# Side-chain replacements in a minibinder for phosphoribosyl-AMP cyclohydrolase

The target is phosphoribosyl-AMP cyclohydrolase from Thermodesulfobacteriaceae.

Target sequence: MTYSPNFEKGNGLVPAIIQDYQTGKILMLGFLNKLAWEKTLETGLVHFYSRTRDKLWLKGETSGHYLVLKEIYVDCDEDTLLFKVEPKGPVCHEGYMSCFYRKLENGKLKIVEKKLYHPEEVYGKA

Starting binder: QTAAELAERLRYLMALARRLGVRSGQVEGAIDVTPRELLAEYDRLMARREANGGRLSPEDREELREVYNRFKVYVAIYEHALRRAAAQ

The two are predicted to dock like this:
Amino acid sequence: MTYSPNFEKGNGLVPAIIQDYQTGKILMLGFLNKLAWEKTLETGLVHFYSRTRDKLWLKGETSGHYLVLKEIYVDCDEDTLLFKVEPKGPVCHEGYMSCFYRKLENGKLKIVEKKLYHPEEVYGKA
Amino acid sequence: QTAAELAERLRYLMALARRLGVRSGQVEGAIDVTPRELLAEYDRLMARREANGGRLSPEDREELREVYNRFKVYVAIYEHALRRAAAQ
């Protein structure tokens, strides 16, 4: 495949919105560099780039909750991606299906989703 | 599925991929450990379990859980690559 989104505009990074292919639920936002983009296409599993760790990572590698790529959409400026995925488990490392598990109401954050696992049980003590 | 079943599945898929011309570069590099290194780590854990009367330390159980999850990832990657090869 030869298509590539505009990594130059974002200093080498392009954000991707992650949406459940079947339910339409928005699950998380993550960033890809060009290598993460290439690996995602090659493997069919979503990869991100972490600035804080300065490394590529396959989402769900350690938890087993990886994201199977189903469809890719590109925004009008070609600098933002939408990945429709089949998640193989809860996406948020805090134990929720979605990283967007808190709703802002009356100036306060309110948890509006069920916790599906405790992080220590999946990620260990690390 | 058990870690042993996933290990056998992964070995099978690696052999099938080789037979069908799926190059290792098409599947390796998705995570920091190669499939061969992951299987070697699994084999070391199983040898330690055997040496310890069928038991693993808490640290080794955690390591096995990580190996198990990486097996799932590699099985998915190989299945994806093989489906693409079959469609061509």
């Amino acid at each position: 495949m030869t298509y590539s989104p505009n990594f130059e505009k974002g200093n080498g990074l392009v954000p991707a919105i992650i949406q459940d292919y079947q339910t339409g639920k928005i699950l998380m936002l993550g960033f890809l560099n060009k290598l993460a983009w290439e690996k995602t296409l090659e493997t069919g599993l979503v990869h991100f780039y972490s600035r804080t760790r300065d490394k590529l990572w396959l989402k769900g590698e350690t938890s087993g909750h990886y994201l199977v790529l189903k469809e890719i959409y590109v925004d009008c400026d070609e600098d933002t991606l939408l990945f429709k995925v089949e998640p193989k488990g809860p996406v948020c490392h805090e134990g929720y299906m979605s990283c967007f598990y808190r709703k802002l109401e009356n100036g306060k954050l309110k948890i509006v989703e069920k916790k599906l696992y405790h992080p220590e049980e999946v990620y260990g003590k690390a | 599925q058990t870690a042993a079943e996933l290990a056998e599945r992964l070995r099978y898929l690696m052999a099938l991929a080789r037979r069908l011309g799926v190059r290792s570069g098409q599947v390796e590099g998705a995570i920091d450990v190669t499939p061969r290194e992951l299987l070697a780590e699994y084999d070391r854990l199983m040898a330690r379990r055997e040496a310890n009367g069928g038991r693993l330390s808490p640290e080794d159980r955690e390591e096995l859980r990580e190996v198990y999850n990486r097996f799932k990832v590699y099985v998915a990657i190989y299945e994806h690559a093989l489906r693409r090869a079959a469609a061509q």

Every structure here is a model, and every effect on binding comes from a calculation on the interface, not from an experiment.

1. With the starting binder as the reference, what follows from G29Q, N69L, V73K and I77L? Gly29 grazes target Lys39 and Leu56, and Asn69 hydrogen-bonds to the backbone of target Thr62. Val73 rests on target Leu58 and Tyr66, and Ile77 on target Thr43 and Leu45. Predicted affinity falls sharply, and no reliable complex emerges. Leucine cannot make asparagine's side-chain hydrogen bond, and lysine brings charge to a nonpolar patch, so either may contribute.

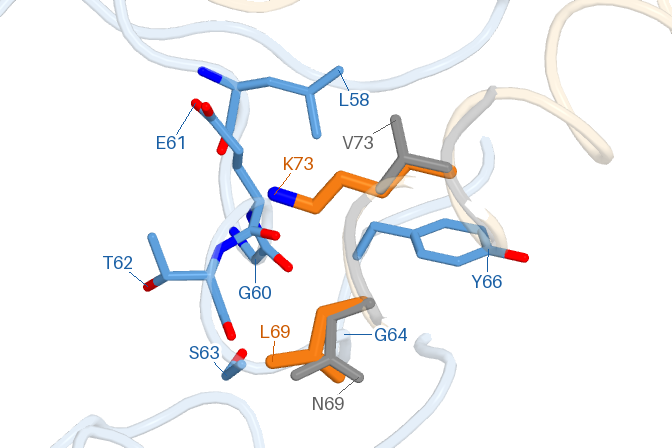
N69L and V73K laid onto the earlier pose near target Leu58, Thr62 and Tyr66, with old side chains gray, new ones orange and target residues blue. These views use one predicted model apiece and draw its polar contacts as dashes; some don't hold up in repeat predictions, and the text doesn't count them.

2. How does the binder fare with A30D, I31D, I77V and H80R? Ala30's backbone hydrogen-bonds to target His47, while Ile31 lies against target Leu58 and Glu61. Ile77 and His80 together cover target Thr43 to Leu45. Predicted affinity decreases greatly, leaving the binding pose uncertain. One plausible cause is Asp31, which would exchange nonpolar packing for a negative charge beside target Glu61.

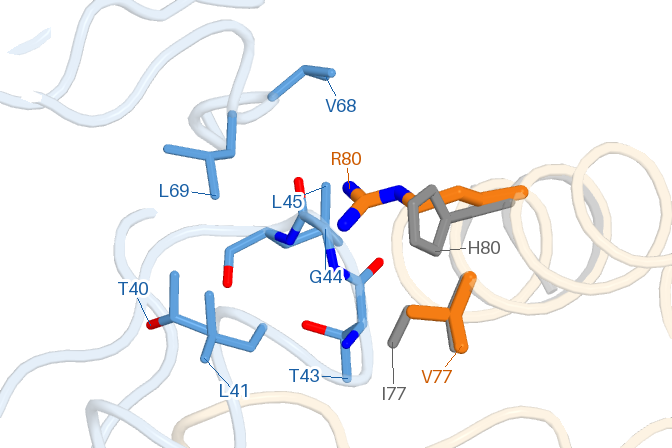
H80R and I77V laid onto the earlier pose near target Thr43, Gly44 and Leu45.

3. What happens with G29W, N69S and I77H? Gly29 sits lightly by target Lys39 and Leu56, Asn69 contacts target Thr62 to Gly64, and Ile77 meets target Thr43 and Leu45. The set is predicted to diminish binding severely, with no dependable pose. Tryptophan may be too bulky, serine too short or histidine too polar. Round 1 altered the same positions, and neither round separates their effects.

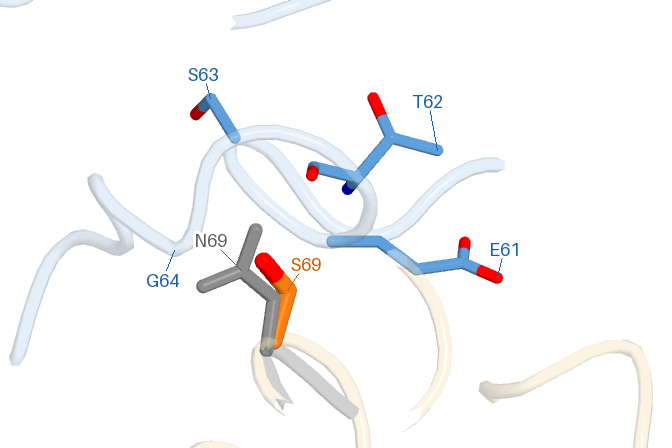
N69S laid onto the earlier pose beside target Glu61 to Gly64.

4. What is the effect of D32V, E62L, R65K and K72M? Asp32 forms a salt bridge with target Lys55. The others make glancing contacts: Glu62 and Arg65 along target Glu121 to Gly124, and Lys72 with target Gly64 and Tyr66. Predicted affinity falls, and the model cannot place the binder with confidence. Valine cannot pair with lysine, making the lost salt bridge a reasonable suspect.

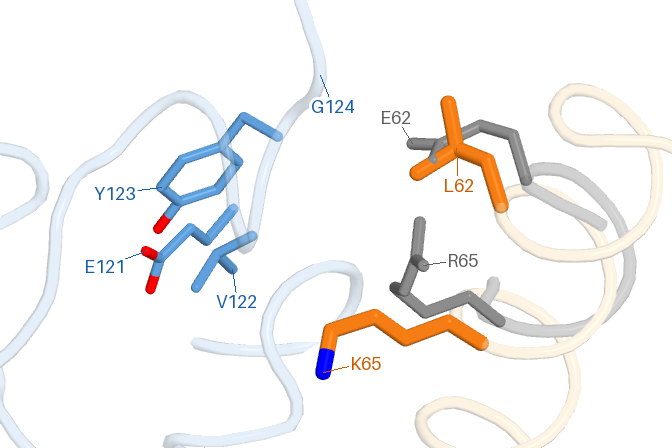
R65K and E62L near target Glu121 to Gly124.

5. Do E62R and A76V help or hurt? Glu62 brushes target Tyr123 and Gly124, and Ala76 nestles against target Leu45 and Tyr66. Predicted affinity decreases steeply, again without a trustworthy pose. Valine branches close to the backbone and may fit this helical site poorly, though the charge reversal at binder position 62 could also matter.

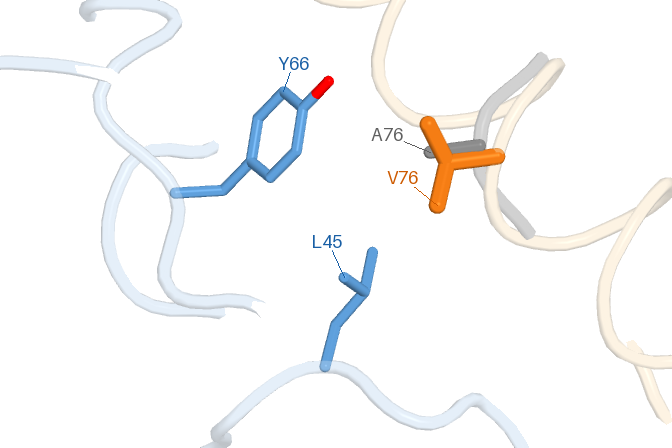
A76V beside target Leu45 and Tyr66.

6. What does E28D do alone? Glu28, in a binder loop, only skims target Lys39. Predicted affinity is essentially unchanged, and the reference stays. Asp28 hydrogen-bonds to that lysine through its backbone, which may explain why side-chain length matters little.

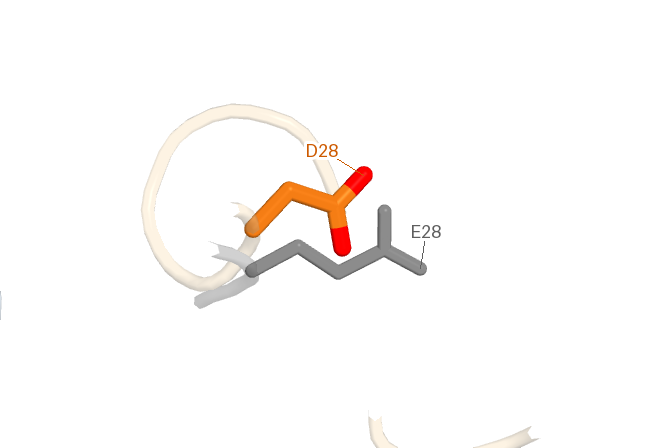
E28D, with no target residue close enough to be drawn.

7. What comes of E66L? Glu66, on the binder's third helix, has no consistent partner on the target. Predicted affinity rises, and this variant becomes the reference. Leu66 settles against target Thr62, and binder Arg65 now leans on target Val122. The gain probably comes from nonpolar contact, perhaps helped by removing a negative charge near target Glu61.

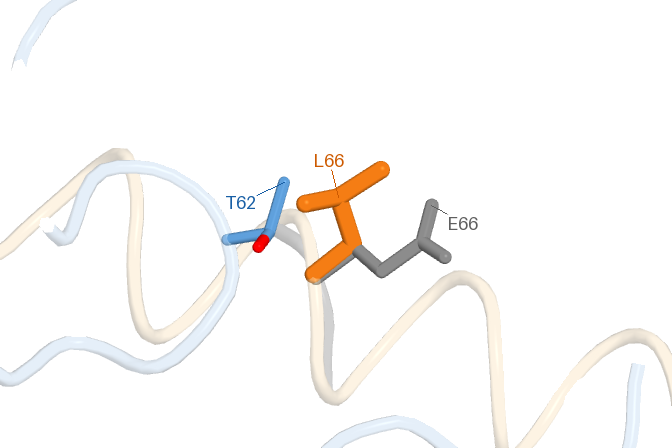
E66L beside target Thr62.

8. How do I31M, D32E and V73G act together? Ile31 touches target Leu58 and Glu61, Asp32 pairs with target Lys55, and Val73 lies on target Leu58 and Tyr66. They are predicted to boost binding, and all are carried forward. Met31 reaches target Tyr66 as well, and the backbones of binder Gly73 and Asn69 hydrogen-bond to that tyrosine. Glu32 keeps the salt bridge, though it approaches the like-charged target Glu61. Binder Leu66 loses its packing on target Thr62, as does binder Ala76 on target Tyr66. Removing valine may let the tyrosine approach the helix while methionine fills in alongside, but no replacement is isolated.

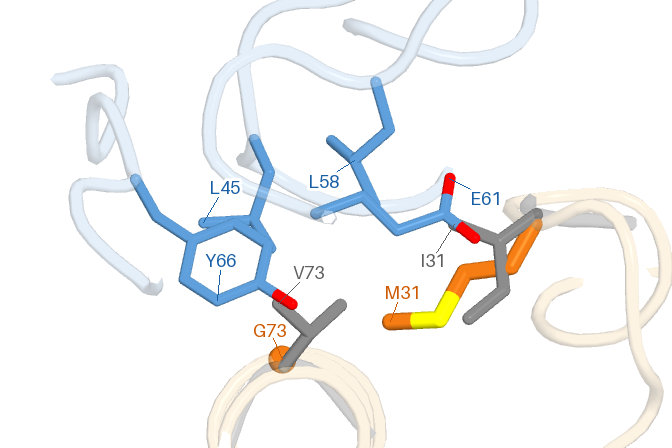
I31M and V73G among target Leu45, Leu58, Glu61 and Tyr66.

9. What about M31I, E62I, R65I and K72H? Met31 spans target Leu58, Glu61 and Tyr66. Glu62 rests on target Gly124 and Arg65 on target Val122, while Lys72 grazes target Gly64 and Tyr66. Predicted affinity falls a long way. Ile31 does not reach the tyrosine, Ile62 has no steady contact, Ile65 shifts to target Tyr123, and His72 stays marginal. Hydrogen bonds to target Lys39 and His47 vanish, while others appear at target Leu41, Glu42 and Glu61. This suggests a less favorable seating of the binder's loop.

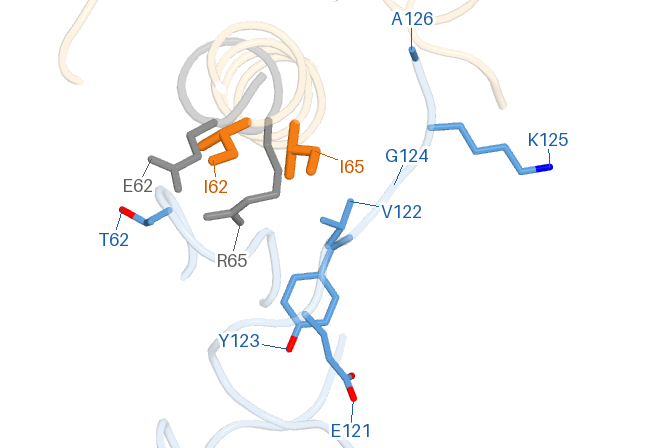
R65I and E62I near target Thr62 and Glu121 to Ala126.

10. Does V22I make a difference? Val22 lies in a binder loop with no lasting target contact. Predicted affinity holds about level, so the replacement is not kept. Ile22 finds no partner either, as might be expected for a conservative change outside the interface.

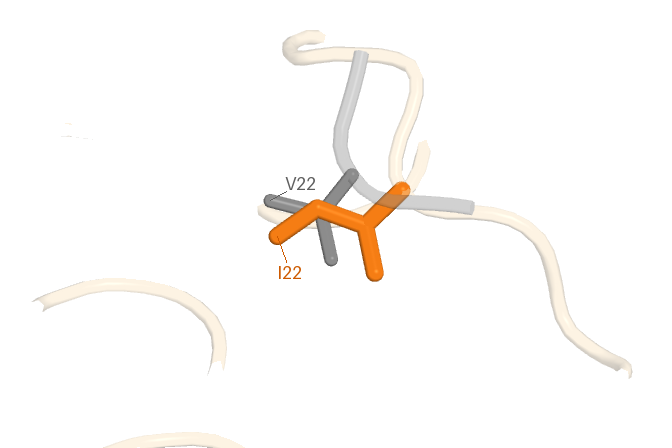
V22I, with no target residue within drawing range.

11. What results from L16R and L20A? Both leucines belong to the binder's first helix, and neither steadily touches the target. Binding is predicted to stay much the same, and the reference stands. Arg16 and Ala20 also remain out of contact, which probably explains the tolerance.

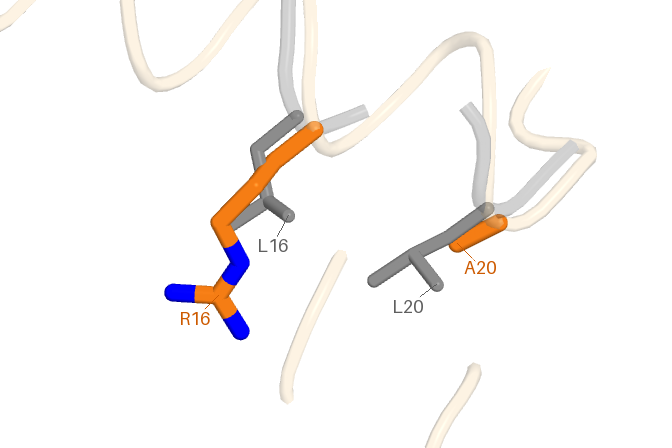
L16R and L20A, with no target residue near enough to show.

12. Where do G25S, E28D, E59A and A81L lead? Gly25 skims target Lys39 and Glu42, and Glu28's backbone bonds to target Lys39. Glu59 and Ala81 have no regular partners. Predicted affinity increases, and the whole set enters the reference. Ser25, Asp28 and Ala59 behave like their predecessors, while Leu81 brushes target Glu42. Binder Arg84 gains a hydrogen bond to the backbone of target Leu41, and binder Glu32's backbone gains one to target Glu61. These indirect changes may account for the rise. E28D alone was neutral in round 6.

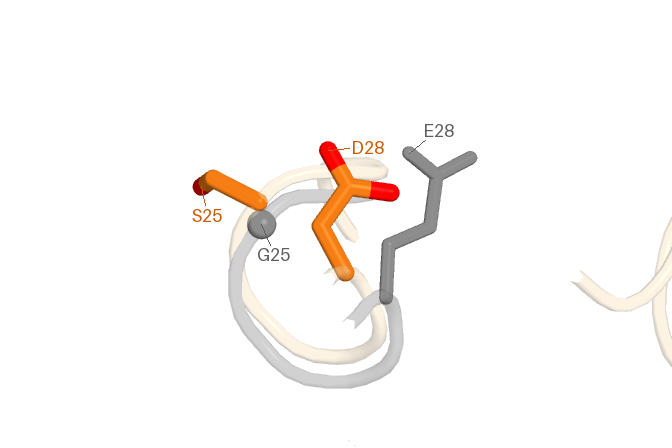
E28D and G25S, with no target residue close enough to appear.

13. What happens on restoring the starting residues through E32D and L81A? Glu32 engages target Lys55 and Glu61, and Leu81 lightly touches target Glu42. Predicted affinity decreases. Asp32 keeps the salt bridge but loses the backbone bond, and Ala81 makes no steady contact. Binder Met31 slips off target Tyr66, and binder Arg84 releases target Leu41. At least one of the longer side chains seems to support its neighbors' contacts.

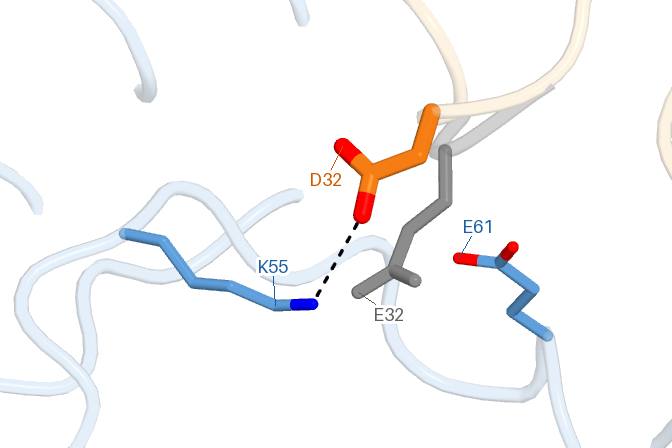
E32D beside target Lys55 and Glu61.

14. How does the binder respond to D28E, L66E and H80R? Asp28's backbone bonds to target Lys39, and Leu66 grazes target Glu61 and Thr62. His80 sits on target Thr43 and Gly44 and hydrogen-bonds to the backbone of target Glu42. These replacements are predicted to diminish binding greatly. Glu28 keeps its bond, but Glu66 loses contact. Arg80 leaves target Thr43 and bonds to the backbone of target Leu41 instead. Undoing round 7 probably hurts, and arginine may fit less snugly than histidine's compact ring.

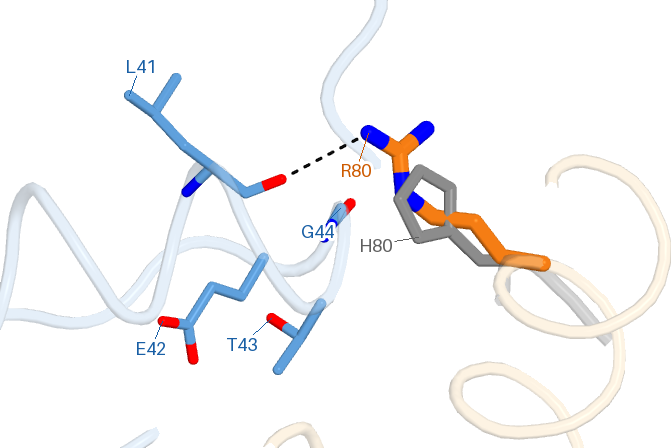
H80R beside target Leu41 to Gly44.

15. What do Q26M, E62K and R65M bring? Gln26 brushes target Lys39 and Glu42, Glu62 skims target Gly124, and Arg65 lies against target Tyr123. Predicted affinity hardly moves, and none is retained. Met26 keeps the light contacts, Lys62 grazes target Tyr123, Met65 disengages, and binder Glu32 edges toward target Glu61. Contacts with the target's C-terminal end appear to contribute little.

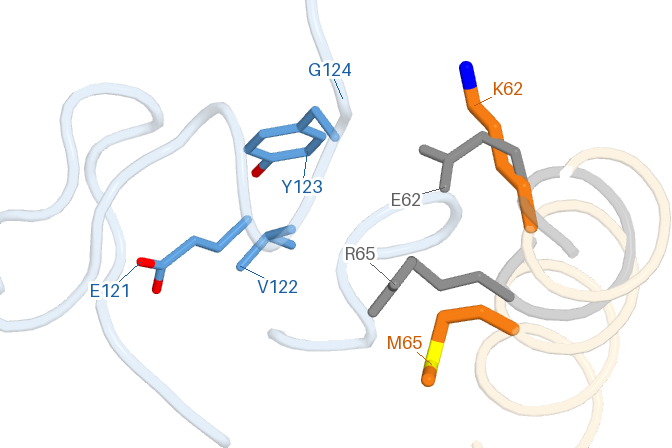
R65M and E62K near target Glu121 to Gly124.

16. What is the outcome of L20A and A76M? Leu20 has no steady target contact, and Ala76 touches target Leu45. Predicted affinity rises, and both are kept. Ala20 remains uninvolved, while Met76 extends across target Leu45, Tyr66 and Lys88. Since L20A was part of a neutral pair in round 11, methionine is the likelier cause. Unlike valine in round 5, it is unbranched and flexible, and Gly73 may now leave it extra room.

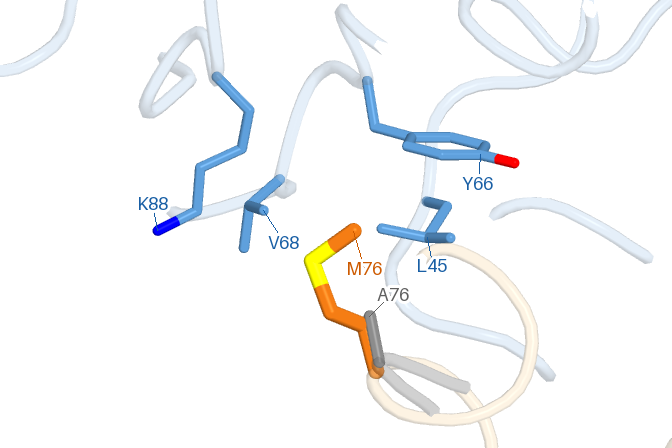
A76M among target Leu45, Tyr66, Val68 and Lys88.

The design from round 16 is the best overall, with a confidently modelled interface and predicted affinity far above the start.

Final binder: QTAAELAERLRYLMALARRAGVRSSQVDGAMEVTPRELLAEYDRLMARREANGGRLSPADREELRLVYNRFKGYVMIYEHLLRRAAAQ

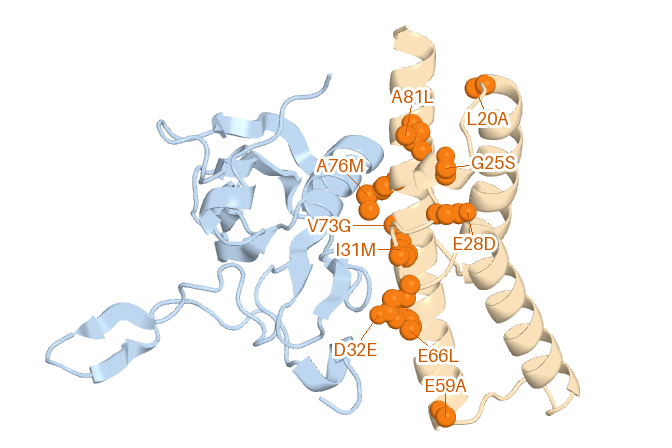
The whole final complex, with the target pale blue, the binder pale orange and side chains that differ from the start as orange spheres.

The predictions favor covering target Leu45, Leu58 and Tyr66 with flexible nonpolar side chains at binder positions 31 and 76, with glycine at 73 and isoleucine at 77. Leucine is preferred to glutamate at binder position 66.

Around this patch, the models favor Glu32 pairing with target Lys55, Arg70 with target Glu61, and Asn69 bonding to the backbone of target Thr62. His80 and Arg84 bond to the backbone of target Glu42 and Leu41, with Leu81 possibly assisting. The binder's loop backbone at 28 and 30 holds target Lys39 and His47.

The predictions argue against charge at binder positions 31 and 73, losing the acid at 32, valine at 76, arginine at 80, and replacing Asn69 or Ile77, though each of these was tested only alongside other changes. Replacements at binder positions 16, 20 and 22 appear to offer little.